The target was the bacterial large ribosomal subunit protein bL17: MRHRVKMRKLKRPTPHRLALLRQLACDLILSGKIETTTAKAKELRRFVEKLITKAKEFDPNNTKSPQSINSARYIFSFLQNKKAVKKLLEEITPKFKDRPGGYIRIIKLYQRAGDSAQKSIITFVN

The starting nanobody, numbered sequentially along its chain, was: QVQLVESGGGVVQTGDSLMLSCTVSGHIPYPDLDGWFRQTPRKQREFVAAILASDGSTIYGNSVKGRFTVSRDNAKNMVYLRMNSLKPEDTAVYFCAVIARLSDDPTSDDPKTYWGQGTQVTVSS

Predicted complex (target, then binder):
Amino acid sequence: MRHRVKMRKLKRPTPHRLALLRQLACDLILSGKIETTTAKAKELRRFVEKLITKAKEFDPNNTKSPQSINSARYIFSFLQNKKAVKKLLEEITPKFKDRPGGYIRIIKLYQRAGDSAQKSIITFVN
Amino acid sequence: QVQLVESGGGVVQTGDSLMLSCTVSGHIPYPDLDGWFRQTPRKQREFVAAILASDGSTIYGNSVKGRFTVSRDNAKNMVYLRMNSLKPEDTAVYFCAVIARLSDDPTSDDPKTYWGQGTQVTVSS
């Protein structure tokens, strides 16, 4: 019974959901804004804010420190896109050095015509 | 008291251009977006175009991308929608809107939307 565990309520992200979040995160970072469903925007906010918090551990004046290396590796493991990582570390995160949290703004639009999910614009806080 | 007043609507022909204007008056404490929406009688209000307060960048609905341009004059507190290459399917009531937060919390999910009264645009074949 090596793989038997007591019944538990575990959430396991699917590979497709992780790939979707990665693509949306890269798109947001590279373009500065995207339009998506409100539900996807809320999920994406949690992931990108975690990345920004981790990116604040990166010291541009000491890029070889263990803290900077760990930050960059963590961010790359999620984004898997060198351009997005570079933009997050060098352009986006510095704007938030004095901000303890709340880096992402979700602007709810209303539903498009027909019976479809609510849309939002997700962007960085100014 | 916040007021949004649209102008510039009218009847035009297919292929024509038209510019809508919106005057924004009153105090809006934490604006996120200035934008344009449109509505026909049988459909929900559709997103057309917006300018983000965060960086001044613009975003467009797919049906108008490449034909419409949104802009803002901050000194006059006015928002514009230039509509080129108009088609009969662009016929709608066009609404100016400002989407804003009620507090300084940038993570708030419950925005306030300020709407204008709307201006009719009719594009004839």

Every structure and binding outcome described here was computed rather than measured.

The first trial introduced p.Asp32Arg/p.Ile99Asn into the nanobody. Asp32 in CDR1 had formed a salt bridge with target Arg105, and both it and Ile99 in CDR3 had rested against target Ile107. The variant was strongly disfavored by the calculation and could not be placed reliably. Charge repulsion at position 32 and lost hydrophobic contact at position 99 were plausible causes.

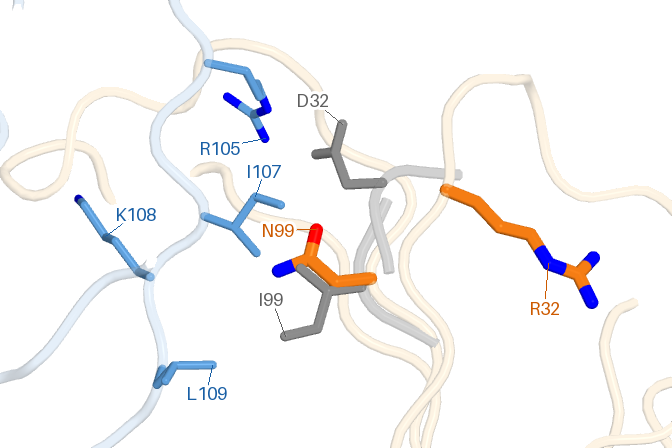
The p.Asp32Arg/p.Ile99Asn variant is overlaid on the earlier pose near target Arg105 and Ile107, with old side chains gray, new ones orange and target residues blue. Throughout, dashed lines are the polar contacts of just the one model drawn; the description keeps to bonds found in a majority of the models.

The second trial, p.Ser57Trp/p.Ile59Glu, altered CDR2, where Ser57 had touched target Lys33 and Ile59 had lain against target Glu35 and Ile121. It underperformed badly in silico. No dependable complex emerged, but glutamate may have been poorly suited to a site beside another acid and a hydrophobic side chain.

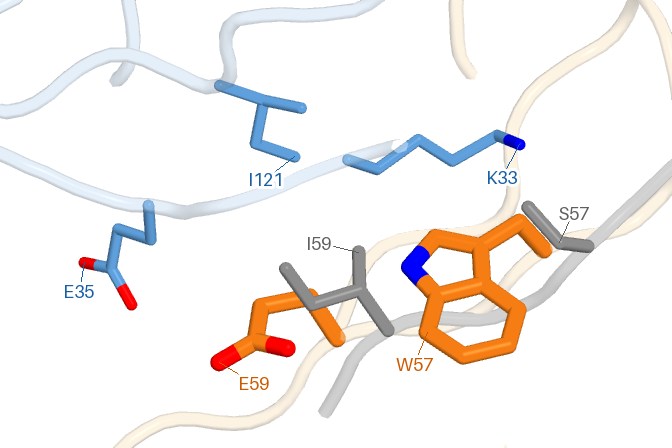
The p.Ser57Trp/p.Ile59Glu edits are shown with target Lys33, Glu35 and Ile121.

With p.Ser57Tyr/p.Arg101Glu, the same serine changed alongside CDR3 Arg101, which had pressed against the similarly charged target Arg105. This variant was predicted to bind more weakly. Its orientation was uncertain, leaving it unexplained why removing an apparent repulsion brought no net benefit.

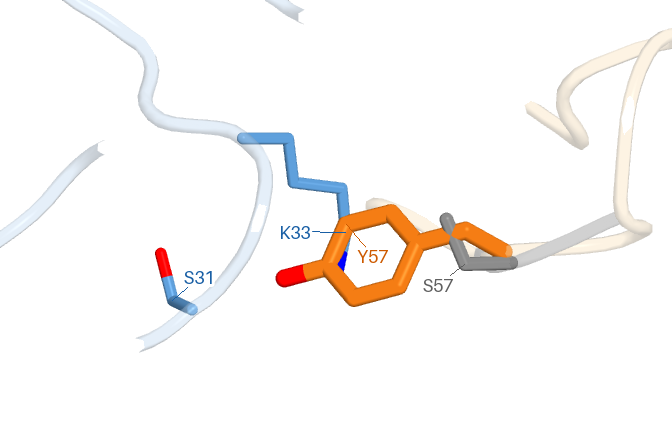
The p.Ser57Tyr edit is overlaid on the earlier pose beside target Ser31 and Lys33.

Next came p.Leu33Ile/p.Ser57Arg/p.Arg101Lys/p.Asp109Glu. Besides the two positions just tested, it involved CDR1 Leu33, which had contacted target Ile107, and CDR3 Asp109, which had made a salt bridge to target Arg45 and a backbone hydrogen bond to target Lys108. Much weaker binding was predicted, without a trustworthy pose. Three edits were conservative, so side-chain shape may have mattered, although arginine beside target Lys33 could also have been repelled.

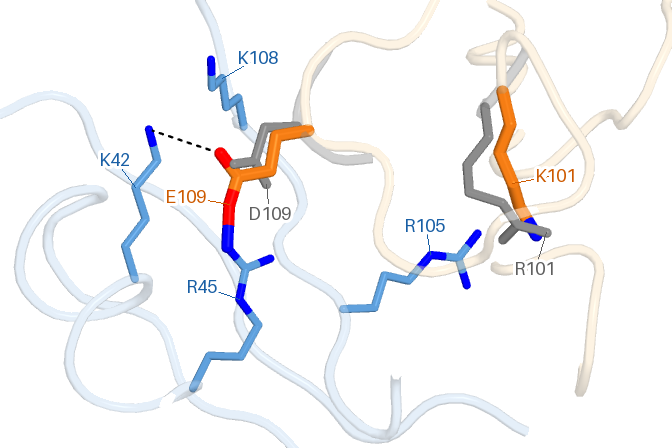
The p.Arg101Lys/p.Asp109Glu edits appear with target Lys42, Arg45, Arg105 and Lys108.

The fifth trial, p.Arg101Glu/p.Asp109Gln, changed the CDR3 residues facing target Arg105 and Arg45, respectively. The calculation disfavored it heavily. New contacts could not be assigned, but neutral glutamine would have been unable to preserve the aspartate's salt bridge.

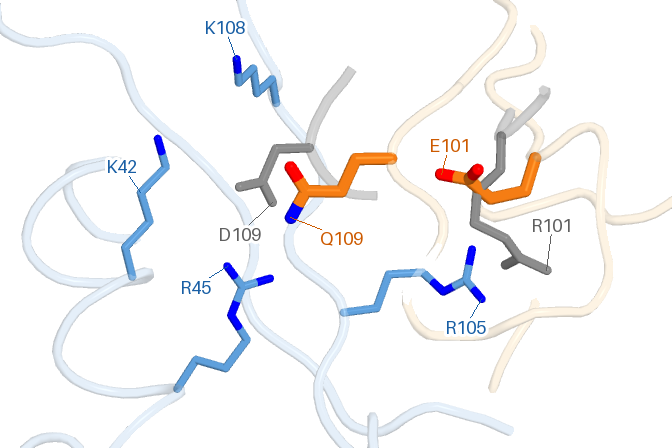
Target Lys42, Arg45, Arg105 and Lys108 are drawn around p.Arg101Glu/p.Asp109Gln.

In p.Ser54His/p.Thr107Trp/p.Ser108Met/p.Asp109Tyr, that aspartate changed together with three small residues. Ser54 in CDR2 and Ser108 in CDR3 had made backbone hydrogen bonds to target Asn126 and Arg105, respectively, while CDR3 Thr107 had touched target Gly102. The variant underperformed by a wide margin in silico. Its placement was unresolved, perhaps because three consecutive bulky residues disturbed the fit of CDR3.

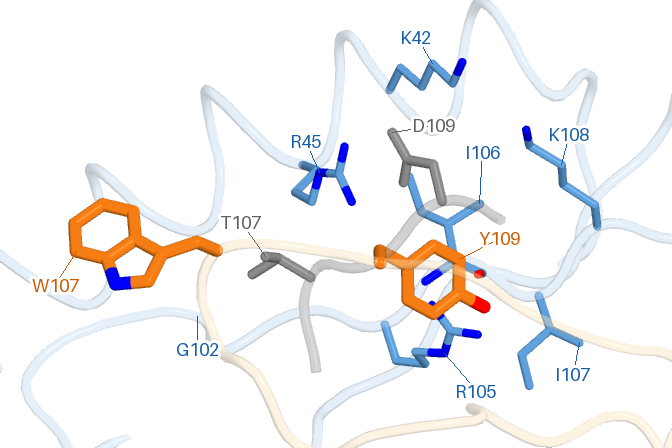
The p.Thr107Trp/p.Asp109Tyr edits are overlaid on the earlier pose near target Arg45, Gly102, Arg105 and Lys108.

The seventh trial, p.Ile59Ser/p.Ile99Val, replaced the isoleucine against target Glu35 and Ile121 and the one against target Ile107. It was disfavored by the calculation, so the starting sequence remained the working design. With no reliable model of the complex, reduced hydrophobic burial was only a possible explanation.

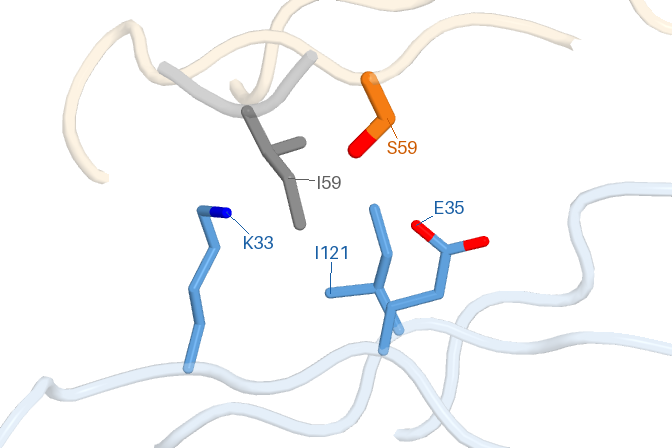
The p.Ile59Ser edit is shown beside target Lys33, Glu35 and Ile121.

The eighth trial, p.Pro106Asp/p.Pro111Gln, replaced two CDR3 prolines. The first had rested on target Val125, and the second had grazed target Lys108. The variant was predicted to bind much more tightly and became the working design. Its Asp106 kept the valine contact and gained a salt bridge to target Arg99, while its Gln111 lay against target Lys108 and hydrogen-bonded to that residue's backbone. Proline offers neither a charge nor a hydrogen-bond donor, so these polar interactions probably contributed, though the effects of the two edits could not be separated.

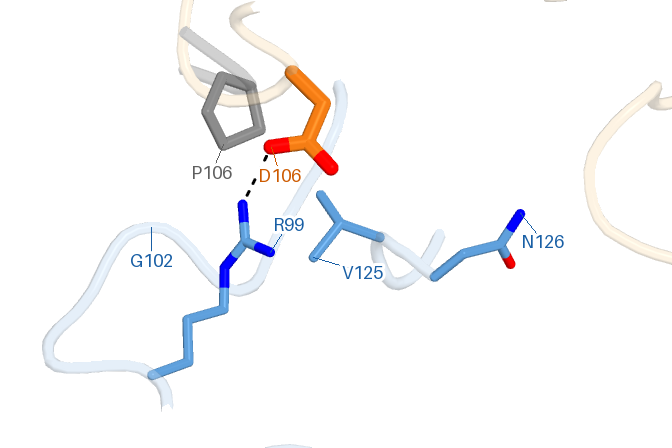
The p.Pro106Asp edit appears with target Arg99, Gly102, Val125 and Asn126.

On that background came p.Pro31Ile/p.Asp32Leu/p.Ile59Met/p.Leu102Ala. Neither CDR1 Pro31 nor CDR3 Leu102 had made steady contact. Nanobody Asp32 had paired with target Arg105 and touched target Ile107, and nanobody Ile59 had by then spanned target Lys33, Ile34, Glu35 and Ile121. The variant outperformed the working design in silico, and all four edits were carried forward.

The new Leu32 gave up the salt bridge but lay against both former partners, and Met59 kept the isoleucine's neighbors. Nanobody Asp106 exchanged its contact with target Val125 for a backbone hydrogen bond to target Arg105, which also came close to the like charge of nanobody Arg101. Better nonpolar packing may have outweighed the lost salt bridge, but no single edit could be credited.

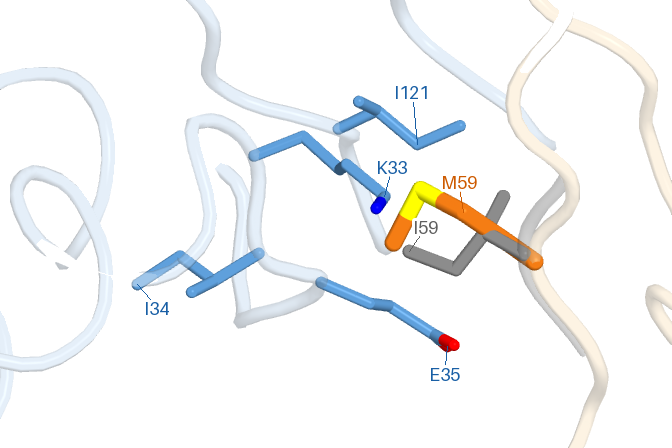
Target Lys33, Ile34, Glu35 and Ile121 are drawn around p.Ile59Met.

The tenth trial made p.Leu52Val/p.Ser54Tyr in CDR2. Leu52 had contacted target Lys33 and Ile121, and Ser54 had hydrogen-bonded to target Asn126. The pair was predicted to bind more weakly. Val52 touched target Thr123 instead, while Tyr54 leaned on target Phe124 and hydrogen-bonded to target Lys95. These contacts, even with a new hydrogen bond between nanobody Ser57 and target Lys33, apparently did not compensate for those lost.

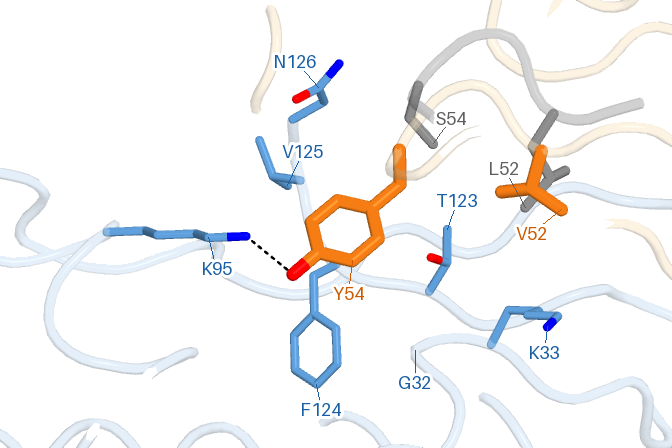
The p.Leu52Val/p.Ser54Tyr edits are shown with target Lys33, Lys95, Thr123, Phe124 and Asn126.

The edits p.Leu32Tyr/p.Leu33Thr/p.Arg101Thr/p.Asp106Met followed. Both leucines had touched target Ile107, and nanobody Leu32, Arg101 and Asp106 had all contacted target Arg105, with the aspartate also bridging to target Arg99. The calculation strongly disfavored this combination. In the nanobody, Tyr32 kept its partners, but Thr33 and Met106 made only glancing contact and Thr101 made none consistently. The salt bridges to target Arg99 and Arg45 both disappeared, which, together with thinner packing, probably accounted for the decline.

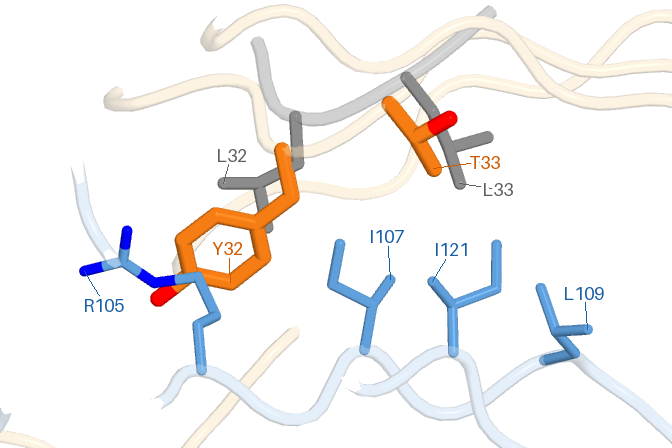
The p.Leu32Tyr/p.Leu33Thr edits appear with target Arg105, Ile107, Leu109 and Ile121.

The twelfth trial, p.Leu33Val/p.Ser57Phe, changed residues that had touched target Ile107 and Lys33, respectively. It performed about the same in silico and was not adopted. Both replacements kept those partners. Nanobody Asp55 gained a salt bridge to target Lys33, while other contacts lapsed, including that of nanobody Leu52 with target Ile121. The gains and losses may have roughly canceled.

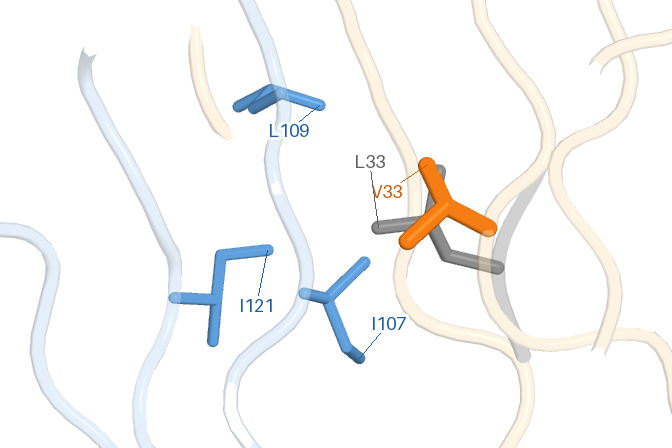
The p.Leu33Val edit is shown near target Ile107, Leu109 and Ile121.

In p.Ser54Leu/p.Ser57Asn/p.Arg101Lys/p.Asp109Asn, the original residues had engaged target Asn126, Lys33, Arg105 and Arg45, in that order. The variant was predicted to bind far more weakly. Its Leu54 touched target Val125 and Asn126 without the earlier hydrogen bond, Asn57 only brushed its partner, and Lys101 still faced a like charge. Its Asn109 made a hydrogen bond to target Arg45 in place of the salt bridge, and its Asp106 lost the backbone bond to target Arg105. Erosion of several polar interactions was the likely cause.

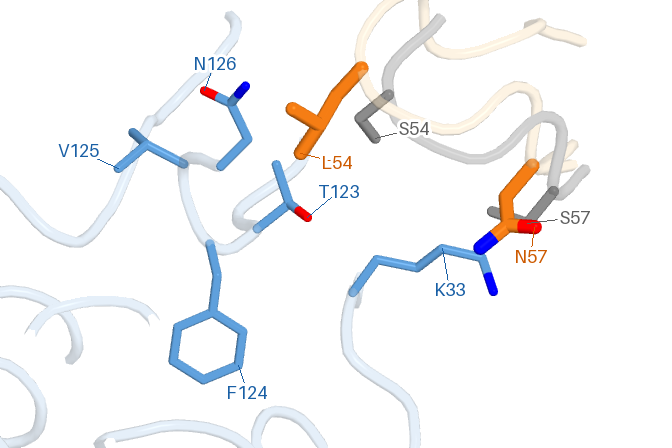
The p.Ser54Leu/p.Ser57Asn edits are drawn with target Lys33, Val125 and Asn126.

The trial of p.Leu52Tyr/p.Met59Asp altered two CDR2 residues that had shared target Lys33 and Ile121, the methionine also reaching target Ile34 and Glu35. It greatly underperformed in silico. Tyr52 preserved the leucine's contacts, whereas Asp59 retained only target Lys33. As with the earlier glutamate, an acid seemed a poor match for this partly hydrophobic, partly acidic patch, although neither acid was tested alone.

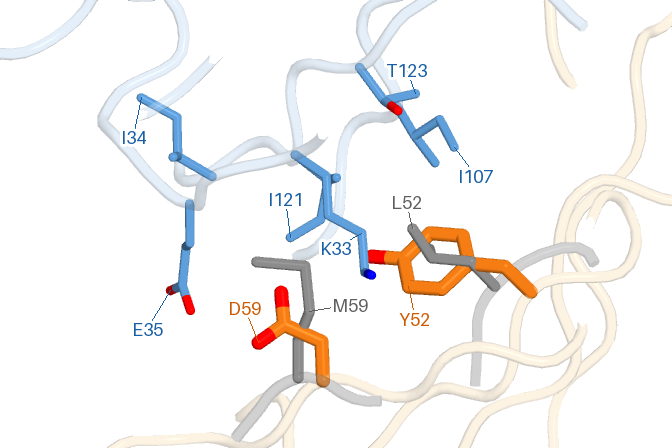
The p.Leu52Tyr/p.Met59Asp edits appear beside target Lys33, Ile34, Glu35 and Ile121.

The fifteenth trial introduced p.Met59Ile/p.Arg101Glu/p.Asp106Glu/p.Thr107Trp. In the nanobody, Met59 had covered the same patch, Arg101 had adjoined target Arg105, Asp106 had bonded to target Arg99 and Arg105, and Thr107 had skimmed target Arg99. The variant was heavily disfavored by the calculation. Its Ile59 kept the methionine's contacts and its Glu101 formed a salt bridge with target Arg105, but Glu106 and Trp107 found no steady partners. Nanobody Asp109 also lost its bridge to target Arg45, suggesting that the new charge pair could not replace the established CDR3 anchors.

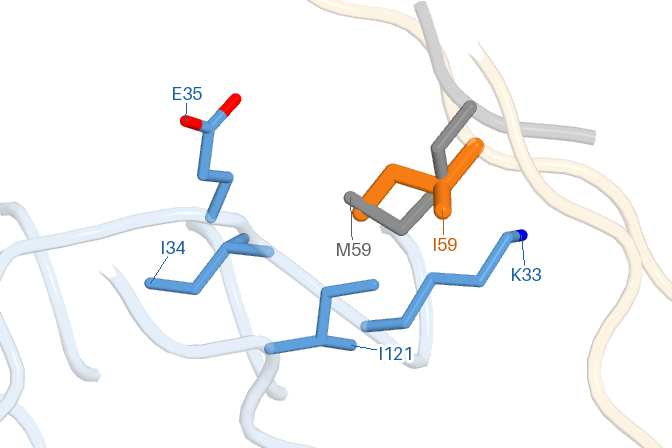
The p.Met59Ile edit is shown with target Lys33, Ile34, Glu35 and Ile121.

The best design overall came from the ninth trial and carried p.Pro31Ile/p.Asp32Leu/p.Ile59Met/p.Leu102Ala/p.Pro106Asp/p.Pro111Gln. It had a confidently modeled interface and was predicted to bind much more tightly than the starting nanobody. Its sequence was: QVQLVESGGGVVQTGDSLMLSCTVSGHIPYILLDGWFRQTPRKQREFVAAILASDGSTMYGNSVKGRFTVSRDNAKNMVYLRMNSLKPEDTAVYFCAVIARASDDDTSDDQKTYWGQGTQVTVSS

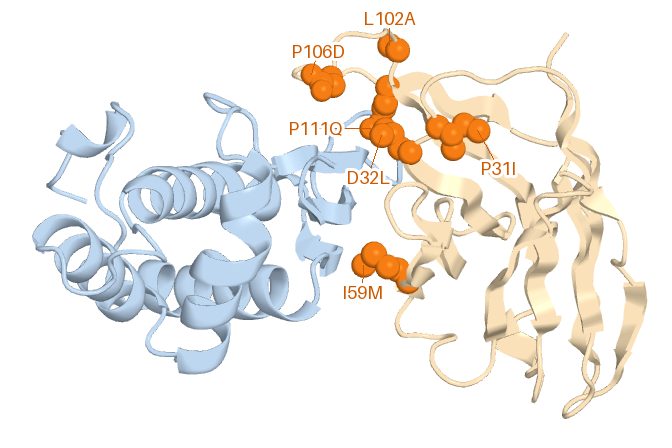
The whole final complex is shown with the target pale blue, the nanobody pale orange and the side chains that differ from the start as orange spheres.

Taken together, the predictions favored a binder whose CDR3 met the target's basic surface with aspartates at positions 106 and 109, paired with target Arg99 and Arg45, and with a glutamine at 111 reaching the backbone of target Lys108. They also favored hydrophobic side chains at binder positions 32, 33 and 99 around target Ile107, leucine at 52 and methionine at 59 over target Lys33 and Ile121, and a small serine at 54 beside target Asn126. The nanobody framework extended this surface, with Phe37 and Phe47 against target Leu109, its own Arg45 against target Tyr110, and its Gln44 against target Arg112.

Because edits always came in groups, the preference at any one position remained an inference. The disfavored combinations included those that put polar or acidic residues at binder position 59, enlarged position 54, or replaced the aspartate at 106 or 109, even with glutamate. Relieving the like-charge contact at binder position 101 never improved a design in the combinations tried. What the predictions favored most consistently was keeping the short acidic anchors of CDR3 together with the hydrophobic packing beside them.